Q: What is the starting design, and how does it sit? The target is small ribosomal subunit protein uS17 from Halorhodospira halophila: MSEEKNTRTVNGRVVSSKMDKTLTVLVERRVKHPLYGKFIRRSTKLHAHDEGNEGREGDWVSIQECRPLSKNKTWRLVKVLERAAS

The binder is an antibody Fv: VH: EVQLVQSGAEVKKPGASVKVSCKASGYTLTKYVIHWVRQAPGQGLEWIGGINPKSGLTKYRQKFQGRVTMTADTSTSTVYMELSSLRSEDTAVYYCARDIQDIDSKYLLSGFDVWGQGTLVTVSS VL: DVQVTQSPSSLSASVGDRVTITCRSSQSDDPLDGDDALSWYLHKPGKAPQLLIYEADDRASGVPDRFSGSGSGTDFTLTISSLQPEDFATYYCMQEDKGTYTFGQGTKVEIK

In silico complex, binder last:
């Protein structure tokens, strides 16, 4: 029996934890832009479920894609990798 | 004060070329990409292309490829857009606009924060 | 390539109304492949366009806080919480994708 391992895991920075059980996580990627002639960083905000309200603004976290918990929440917190530094 | 000041209105015949200038002041030209946008009468805004004044790299919308050339003169803090083989459909107000993001940034933000006053180009027989 | 469609094409509203304009992009709907590189502009006849919102939800300098942007992926919204007389104008969104910039067709907002 083979397991299906189709879910993606990404790392990002928590930019908001104000909503109950929901983190807003900023995830960066690199893209090549023709007017800059180099790779530049772009970002997107993802909403991740945080059942225990574990994540805090500024934390570096791992989130995993999951079946939609709501229309706008298709990710869940896996682990806080690094607490925010001051 | 950061400003983009464009050259004056032009009247052209079909088949001619037009070259519109955009002079930057209040900042260093080579720090930001400059875009060109037009609006034909009764129409919406249309992006034509952009130029990186530091590197000289350009990107044009496909429909203008082969008819448009953008250049920069850093010694006069001026960029130019030249549109050739003019048709009546090219009658429009042409704007230059500055990208919000510094070219040397590791991140790209999208938006045009400073606009020139516009240049009316009329193509008529 | 990217197509950008605004809705509605026009609307009429009274001073004080809440106004919502939407913008749909044909870019990828994969959140890790698509961009929130969408901006909103106000344009009045005889004047240059004015940046209101960049990166979908960031207010440009000097823009009143009644203007807000939201959305991600393919669906974006501009909201004016309490319409003022100076807000009648045509509004445009713009999507960047792979170094190409595409405006929506515009939404004309008229004050009753």
């Amino acid at each position: 029996m083979s397991e299906e391992k189709n879910t993606r895991t990404v790392n990002g920075r928590v930019v908001s934890s104000k909503m109950d059980k929901t983190l807003t996580v900023l995830v960066e990627r690199r893209v090549k832009h023709p007017l800059y002639g180099k790779f530049i960083r772009r970002s997107t905000k993802l909403h991740a479920h945080d059942e225990g309200n574990e994540g805090r603004e500024g934390d570096w976290v791992s989130i995993q894609e999951c079946r939609p918990l709501s229309k706008n929440k298709t990710w869940r917190l896996v682990k806080v990798l690094e607490r925010a530094a001051s | 004060e950061v400003q983009l000041v464009q050259s004056g209105a032009e009247v052209k015949k079909p088949g001619a070329s037009v070259k519109v200038s955009c002079k930057a002041s209040g900042y260093t030209l080579t720090k930001y990409v400059i875009h060109w946008v037009r609006q034909a009468p009764g129409q919406g805004l249309e992006w034509i292309g952009g130029i990186n004044p530091k590197s000289g790299l350009t990107k044009y919308r496909q429909k203008f490829q082969g008819r448009v050339t953008m250049t920069a003169d850093t010694s006069t803090s001026t960029v130019y857009m030249e549109l050739s083989s003019l048709r009546s459909e090219d009658t429009a107000v042409y704007y230059c606009a500055r990208d919000i993001q510094d070219i040397d940034s590791k991140y790209l933000l999208s938006g045009f924060d400073v606009w020139g006053q516009g240049t009316l180009v009329t193509v008529s027989s | 390539d990217v197509q950008v469609t605004q809705s509605p094409s026009s609307l009429s509203a009274s001073v004080g109304d809440r106004v919502t304009i939407t913008c749909r992009s044909s870019q990828s709907d994969d959140p890790l492949d698509g961009d929130d590189a969408l901006s909103w502009y106000l344009h009045k006849p005889g004047k240059a366009p004015q940046l209101l919102i960049y990166e979908a939800d960031d207010r440009a300098s000097g823009v009143p806080d009644r203007f807000s942007g939201s959305g991600s992926g393919t669906d974006f919204t501009l909201t004016i919480s309490s319409l003022q007389p100076e807000d009648f104008a045509t509004y445009y969104c713009m999507q960047e994708d792979k170094g190409t910039y595409t405006f929506g067709q515009g939404t004309k907002v008229e004050i009753k």

A: All structures and outcomes here are computed predictions, with no assay behind them. Numbering is sequential along each chain. Binder residues carry HC or LC, for heavy or light chain, and unprefixed residues are the target's.

HC V33 and HC K59 rest against the target loop formed by P34, L35 and Y36, while CDR-H3 pairs its backbone with the strand at R41. LC L32 lies on R8, V10 and W75, and acidic LC residues form salt bridges with R8, R29, R42 and K45. This design is the initial template.

Q: How does a mutant with HC G50F, HC N52Y, HC L57T and LC L32F fare?

A: It is a predicted loss. In the template, the three CDR-H2 positions border L35, whose backbone hydrogen-bonds with HC N52. New aromatic rings might crowd this loop or the patch under LC L32, but the mutant cannot be placed reliably, so its contacts are unknown.

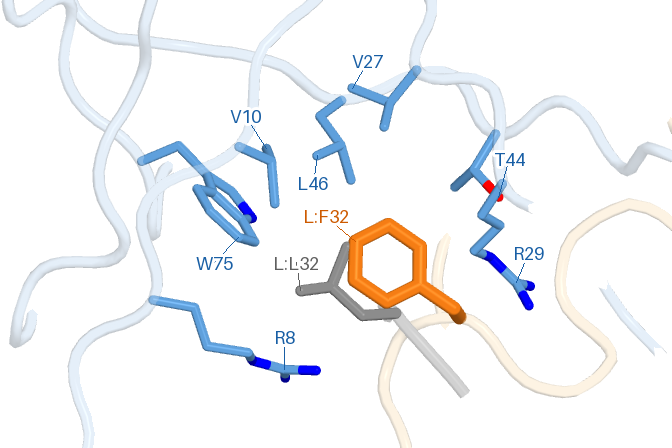
LC L32F is shown with the old side chain gray, the new one orange, and target residues including R8, V10 and W75 blue. The close-ups each come from a single predicted structure, whose polar contacts are dashed; the text follows the consensus of the predictions, so the two can differ.

Q: What about HC K59I with LC A37D?

A: This also gives a predicted loss. HC K59 normally lies against P34 and L35, and LC A37 grazes R42. An aspartate near that arginine sounds attractive, but without a dependable structure neither swap can be singled out.

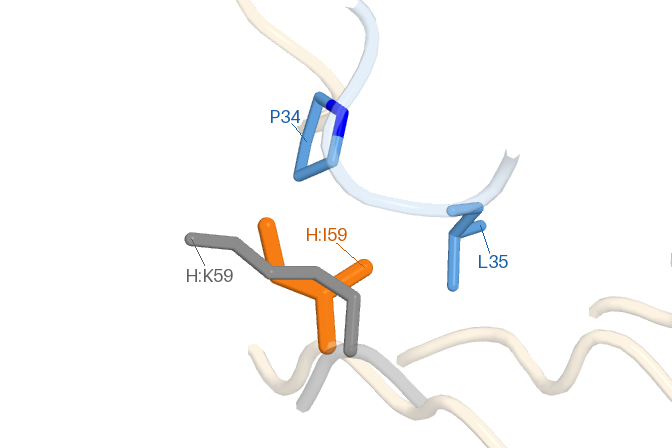
HC K59I is shown with target P34 and L35.

Q: And HC Y107R, LC D33K, LC D57Q and LC K98Y?

A: The result is a predicted loss. The swaps remove a tyrosine that hydrogen-bonds with E28 and R41, and an aspartate that pairs with K45. The new arrangement is uncertain, though added positive charge plausibly suits this basic surface poorly.

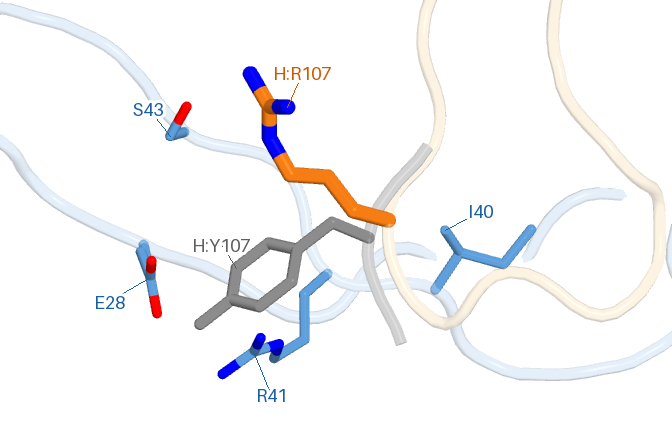
HC Y107R is shown with target E28, I40, R41 and S43.

Q: What comes of HC D99F, HC I103F, HC L108M and LC G34Q?

A: Predicted binding is about level, so the template stays. Both phenylalanines lie against Y36, and the backbone of HC F103 bonds with K38. HC M108 touches H33, Y36, I40 and R42 as leucine does, but loses the backbone pairing with R41. LC Q34 keeps a backbone bond to R29. These changes may offset one another.

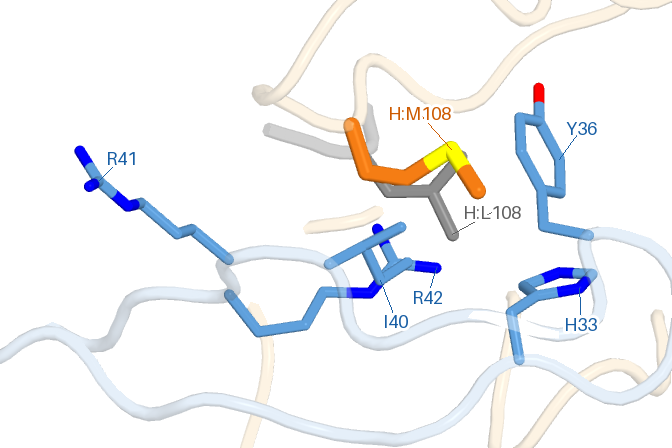
HC L108M is shown among target H33, Y36, I40, R41 and R42.

Q: How about HC G50M, HC D102K, LC D30E and LC L32Y?

A: They bring a predicted loss. The HC swaps alter light contacts with L35 and Y36, while the LC swaps change both the salt-bridge partner of R8 and the leucine against it. Larger side chains may fit poorly, but no trustworthy placement emerges to confirm that.

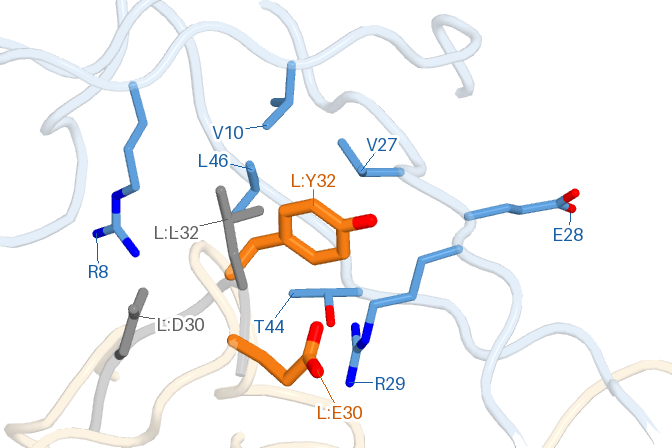
LC L32Y and LC D30E are shown near target R8, V10, V27 and R29.

Q: What happens with HC L108G and LC G34N?

A: This is a predicted gain, and the mutant becomes the template. HC G108 gives up leucine's packing, keeps the backbone pairing with R41 and adds a backbone hydrogen bond to R42. LC N34 retains the bond to R29. Elsewhere, the backbone of HC S105 bonds with K38, while HC Y107 leaves E28 and LC D35 loses its salt bridge with R42. Glycine's flexibility may let CDR-H3 settle along the target strand, although either swap could contribute.

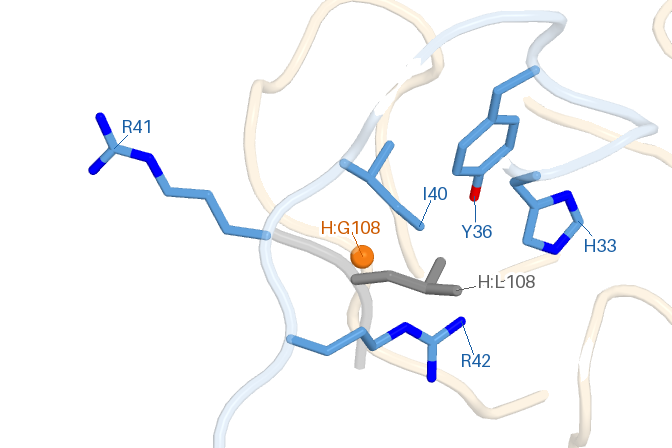
HC L108G is shown among target H33, Y36, I40, R41 and R42.

Q: And HC V33I with HC K106D?

A: The pair yields a predicted gain, and both swaps join the template. HC I33 covers L35 and Y36 as valine does. HC D106 preserves the backbone pairing with R41 and replaces a positive charge beside that arginine with a salt bridge. Turning repulsion into attraction is a likely explanation, though the isoleucine may help too.

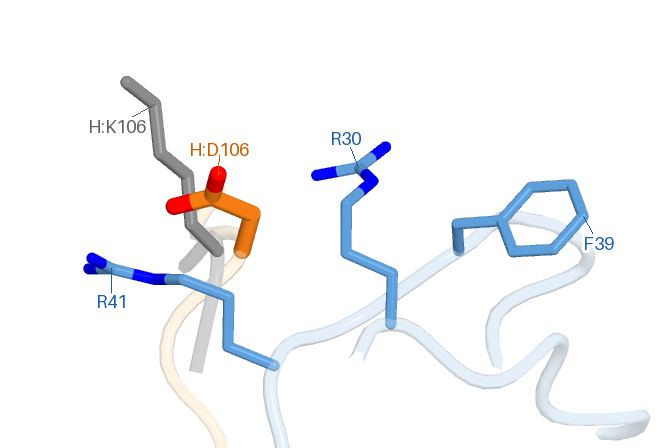
HC K106D is shown with target R30, F39 and R41.

Q: What do HC I33S, HC I103V, LC K98T and LC G99I do?

A: They cause a large predicted loss. HC S33 trades packing on L35 and Y36 for a hydrogen bond to Y36. HC V103 and LC T98 pick up contacts with Y36 and V31 respectively, but LC I99 finds no stable partner, and HC G108 loses its bond to R42. Reduced nonpolar cover at HC position 33 may be part of the cost.

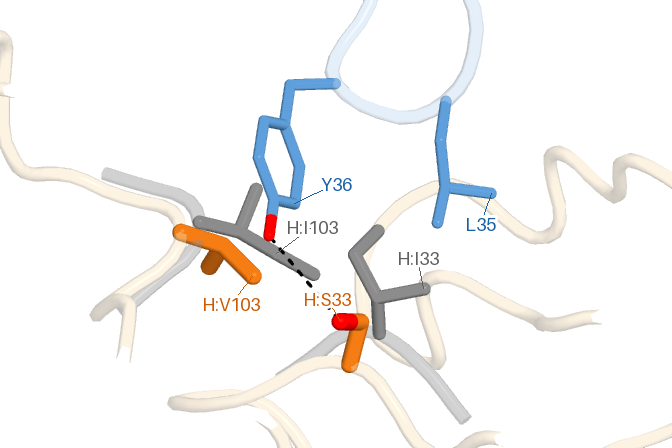
HC I103V and HC I33S are shown with target L35 and Y36.

Q: What about HC N52S, HC Q101G, HC D102H and LC N34H?

A: A predicted gain makes this mutant the template. LC H34 rests on T44, which asparagine only brushes. HC S52 gives up the hydrogen bond to L35, HC G101 gives up packing on Y36, and HC H102 stays peripheral. Meanwhile HC Y107 settles against R42 and S43, hydrogen-bonding with the latter. The smaller residues may let the loops shift, but the credit cannot be divided.

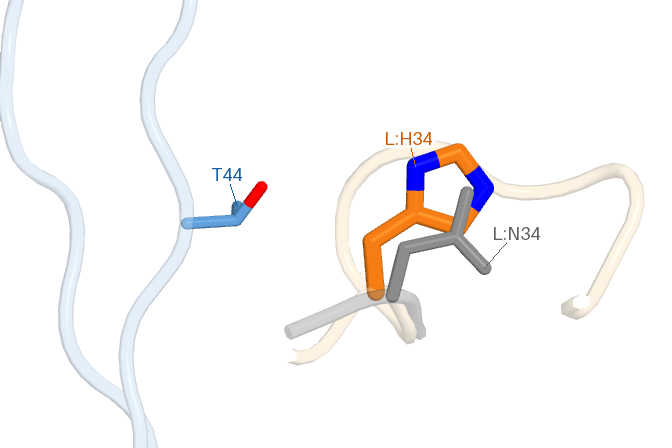
LC N34H is shown with target T44.

Q: How do HC D106K, HC G108L, LC H34V and LC D97W fare?

A: The predicted loss is large. HC L108 regains its packing but drops the backbone bond to R42, and HC Y107 turns from R42 and S43 toward E28. HC K106 still pairs with the R41 backbone. LC V34 exchanges T44 packing for a backbone bond to R29, and LC W97 makes no lasting contact. CDR-H3 appears to slip back toward its earlier arrangement.

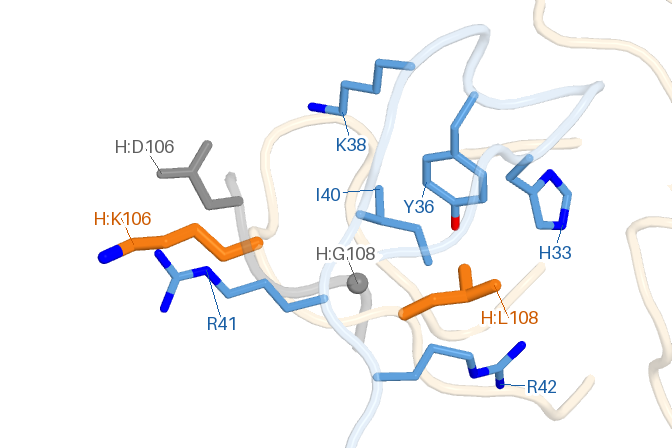
HC G108L and HC D106K are shown near target Y36, K38, R41 and R42.

Q: And HC I33V, HC D106K, HC G108L and LC H34V?

A: Again there is a large predicted loss. HC V33 keeps its hold on L35 and Y36, but the same CDR-H3 contacts disappear, including the HC S105 bond to K38. HC K106 also sits near the like charge of R41. The swaps shared with the previous mutant are the likely cause.

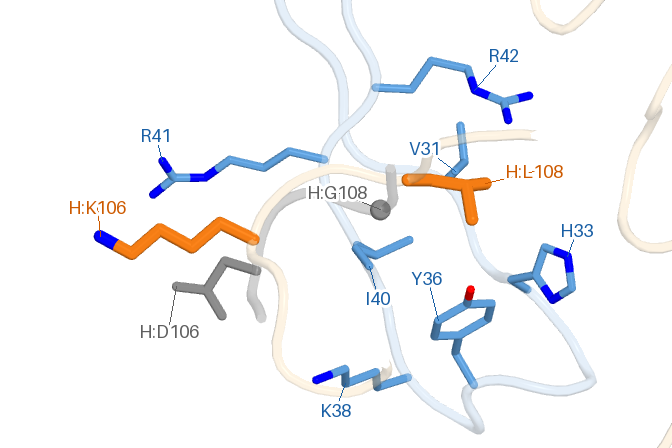
HC G108L and HC D106K are shown near target V31, H33, I40 and R41.

Q: What follows from HC S52V and LC G99Q?

A: The mutant shows a large predicted loss. Both positions go from glancing contact to close packing, HC V52 on L35 and Y36, and LC Q99 on H33 and P34. LC D35 regains its salt bridge with R42, but HC K59 leaves P34, HC Y107 leaves R42, and LC D33 loses a backbone bond to R29. Added bulk around the target loop may push these other contacts apart.

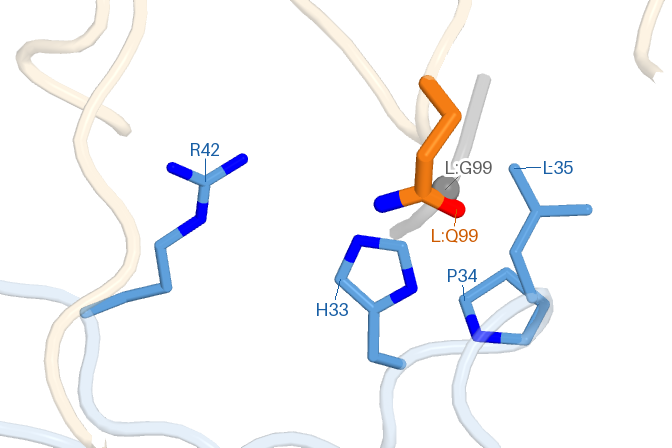
LC G99Q is shown with target H33, P34, L35 and R42.

Q: What about just HC D106K and HC G108L?

A: These two suffice for a large predicted loss. Leucine again packs against H33, Y36, I40 and R42, while the backbone bond to R42 and the HC Y107 contacts with R42 and S43 vanish. Extra hydrophobic contact apparently does not make up for the altered fit along the strand.

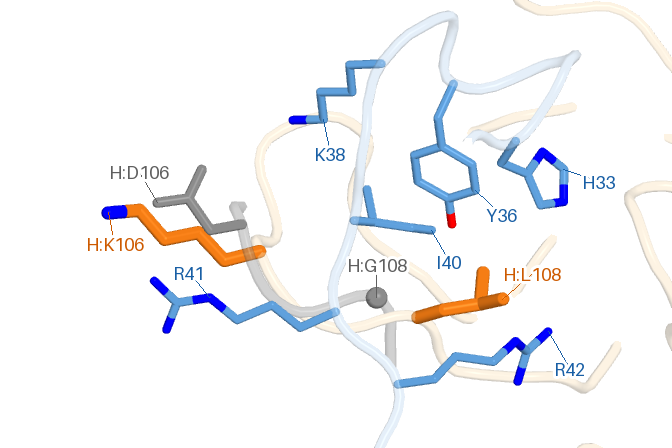
HC G108L and HC D106K are shown near target H33, Y36, R41 and R42.

Q: How does the mutant with HC I33M, HC I103V, HC Y107D and LC A37D compare?

A: It comes out as a predicted loss. HC M33 still covers L35 and Y36, but HC V103 no longer packs against Y36. HC D107 only skims the strand that tyrosine lies along, and HC G108 loses its pairing with R41. New salt bridges link LC D37 to R42, and HC D106 to R30 and K38, yet they seem unable to replace the lost packing and backbone pairing.

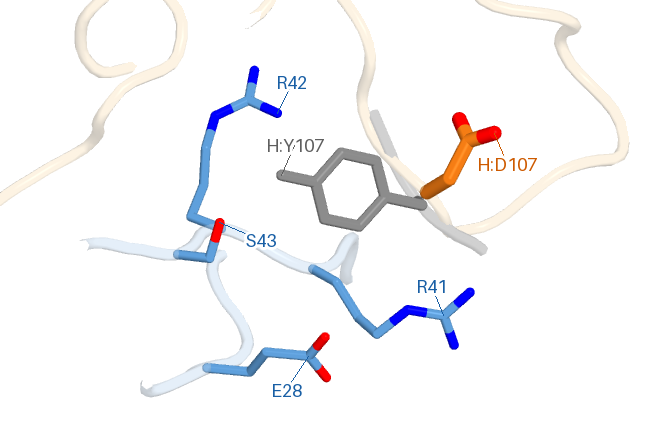
HC Y107D is shown with target E28, R41, R42 and S43.

Q: And HC D106K with LC P31I?

A: A predicted loss follows. LC I31 settles on L46, which proline only grazes. HC K106 keeps its backbone pairing but puts positive charge against R41, and HC Y107 leaves R42 and S43 for a hydrogen bond to R41. Repulsion is a plausible cause. The loss is smaller than when HC G108L accompanies the lysine, suggesting that leucine carries a cost of its own.

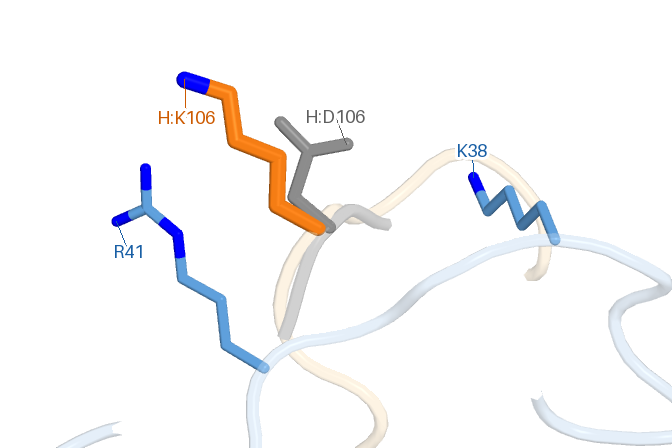
HC D106K is shown with target K38 and R41.

Q: What do HC I33K and LC D33E change?

A: Predicted binding is essentially unchanged, and the template stays. HC K33 covers L35 and Y36, presumably with its long carbon chain, and adds a hydrogen bond to Y36. LC E33 keeps both the negative charge and the backbone bond to R29.

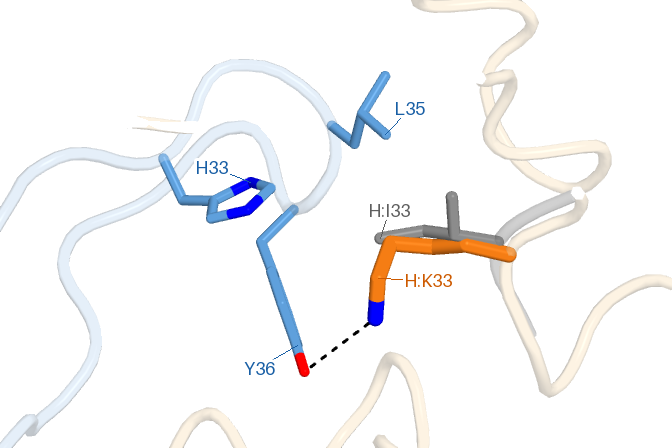
HC I33K is shown with target H33, L35 and Y36.

Q: Which design is best overall?

A: It is the template carrying HC V33I, HC N52S, HC Q101G, HC D102H, HC K106D, HC L108G and LC G34H. It shows a large predicted gain over the start, with moderate confidence in its modelled interface. Its sequence is: VH: EVQLVQSGAEVKKPGASVKVSCKASGYTLTKYIIHWVRQAPGQGLEWIGGISPKSGLTKYRQKFQGRVTMTADTSTSTVYMELSSLRSEDTAVYYCARDIGHIDSDYGLSGFDVWGQGTLVTVSS VL: DVQVTQSPSSLSASVGDRVTITCRSSQSDDPLDHDDALSWYLHKPGKAPQLLIYEADDRASGVPDRFSGSGSGTDFTLTISSLQPEDFATYYCMQEDKGTYTFGQGTKVEIK

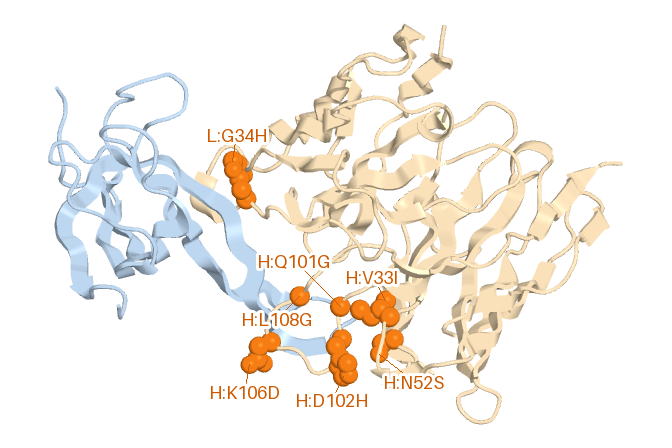
The whole final complex is shown with the target pale blue, the binder pale orange, and side chains that differ from the start as orange spheres.

Q: What does this target want from a binder?

A: The predictions favor a CDR-H3 that follows the target strand from K38 to S43 through backbone hydrogen bonds. That fit is best with acidic HC D106, aromatic HC Y107 and tiny HC G108 together. Over L35 and Y36, HC position 33 appears to need enough hydrocarbon to pack, which isoleucine and even lysine supply, while HC K59 rests on P34 and L35.

On the light chain, the favored design meets a basic surface with acids: LC D30 at R8, LC D35 at R29, LC D57 at K45 and LC E96 at R42. LC L32 covers V10 and W75, LC H34 and LC D36 lie against T44, and LC Y101 hydrogen-bonds with H33.

The predictions argue against lysine at HC position 106, especially with leucine at HC position 108, and against either charge in place of HC Y107. Mutants with more bulk at HC positions 50 and 52 or LC positions 32 and 99 also lose, as do both with LC A37D. Because every swap comes with others, these preferences are inferences, but extra packing or salt bridges seem not to pay when they disturb the fit along the strand.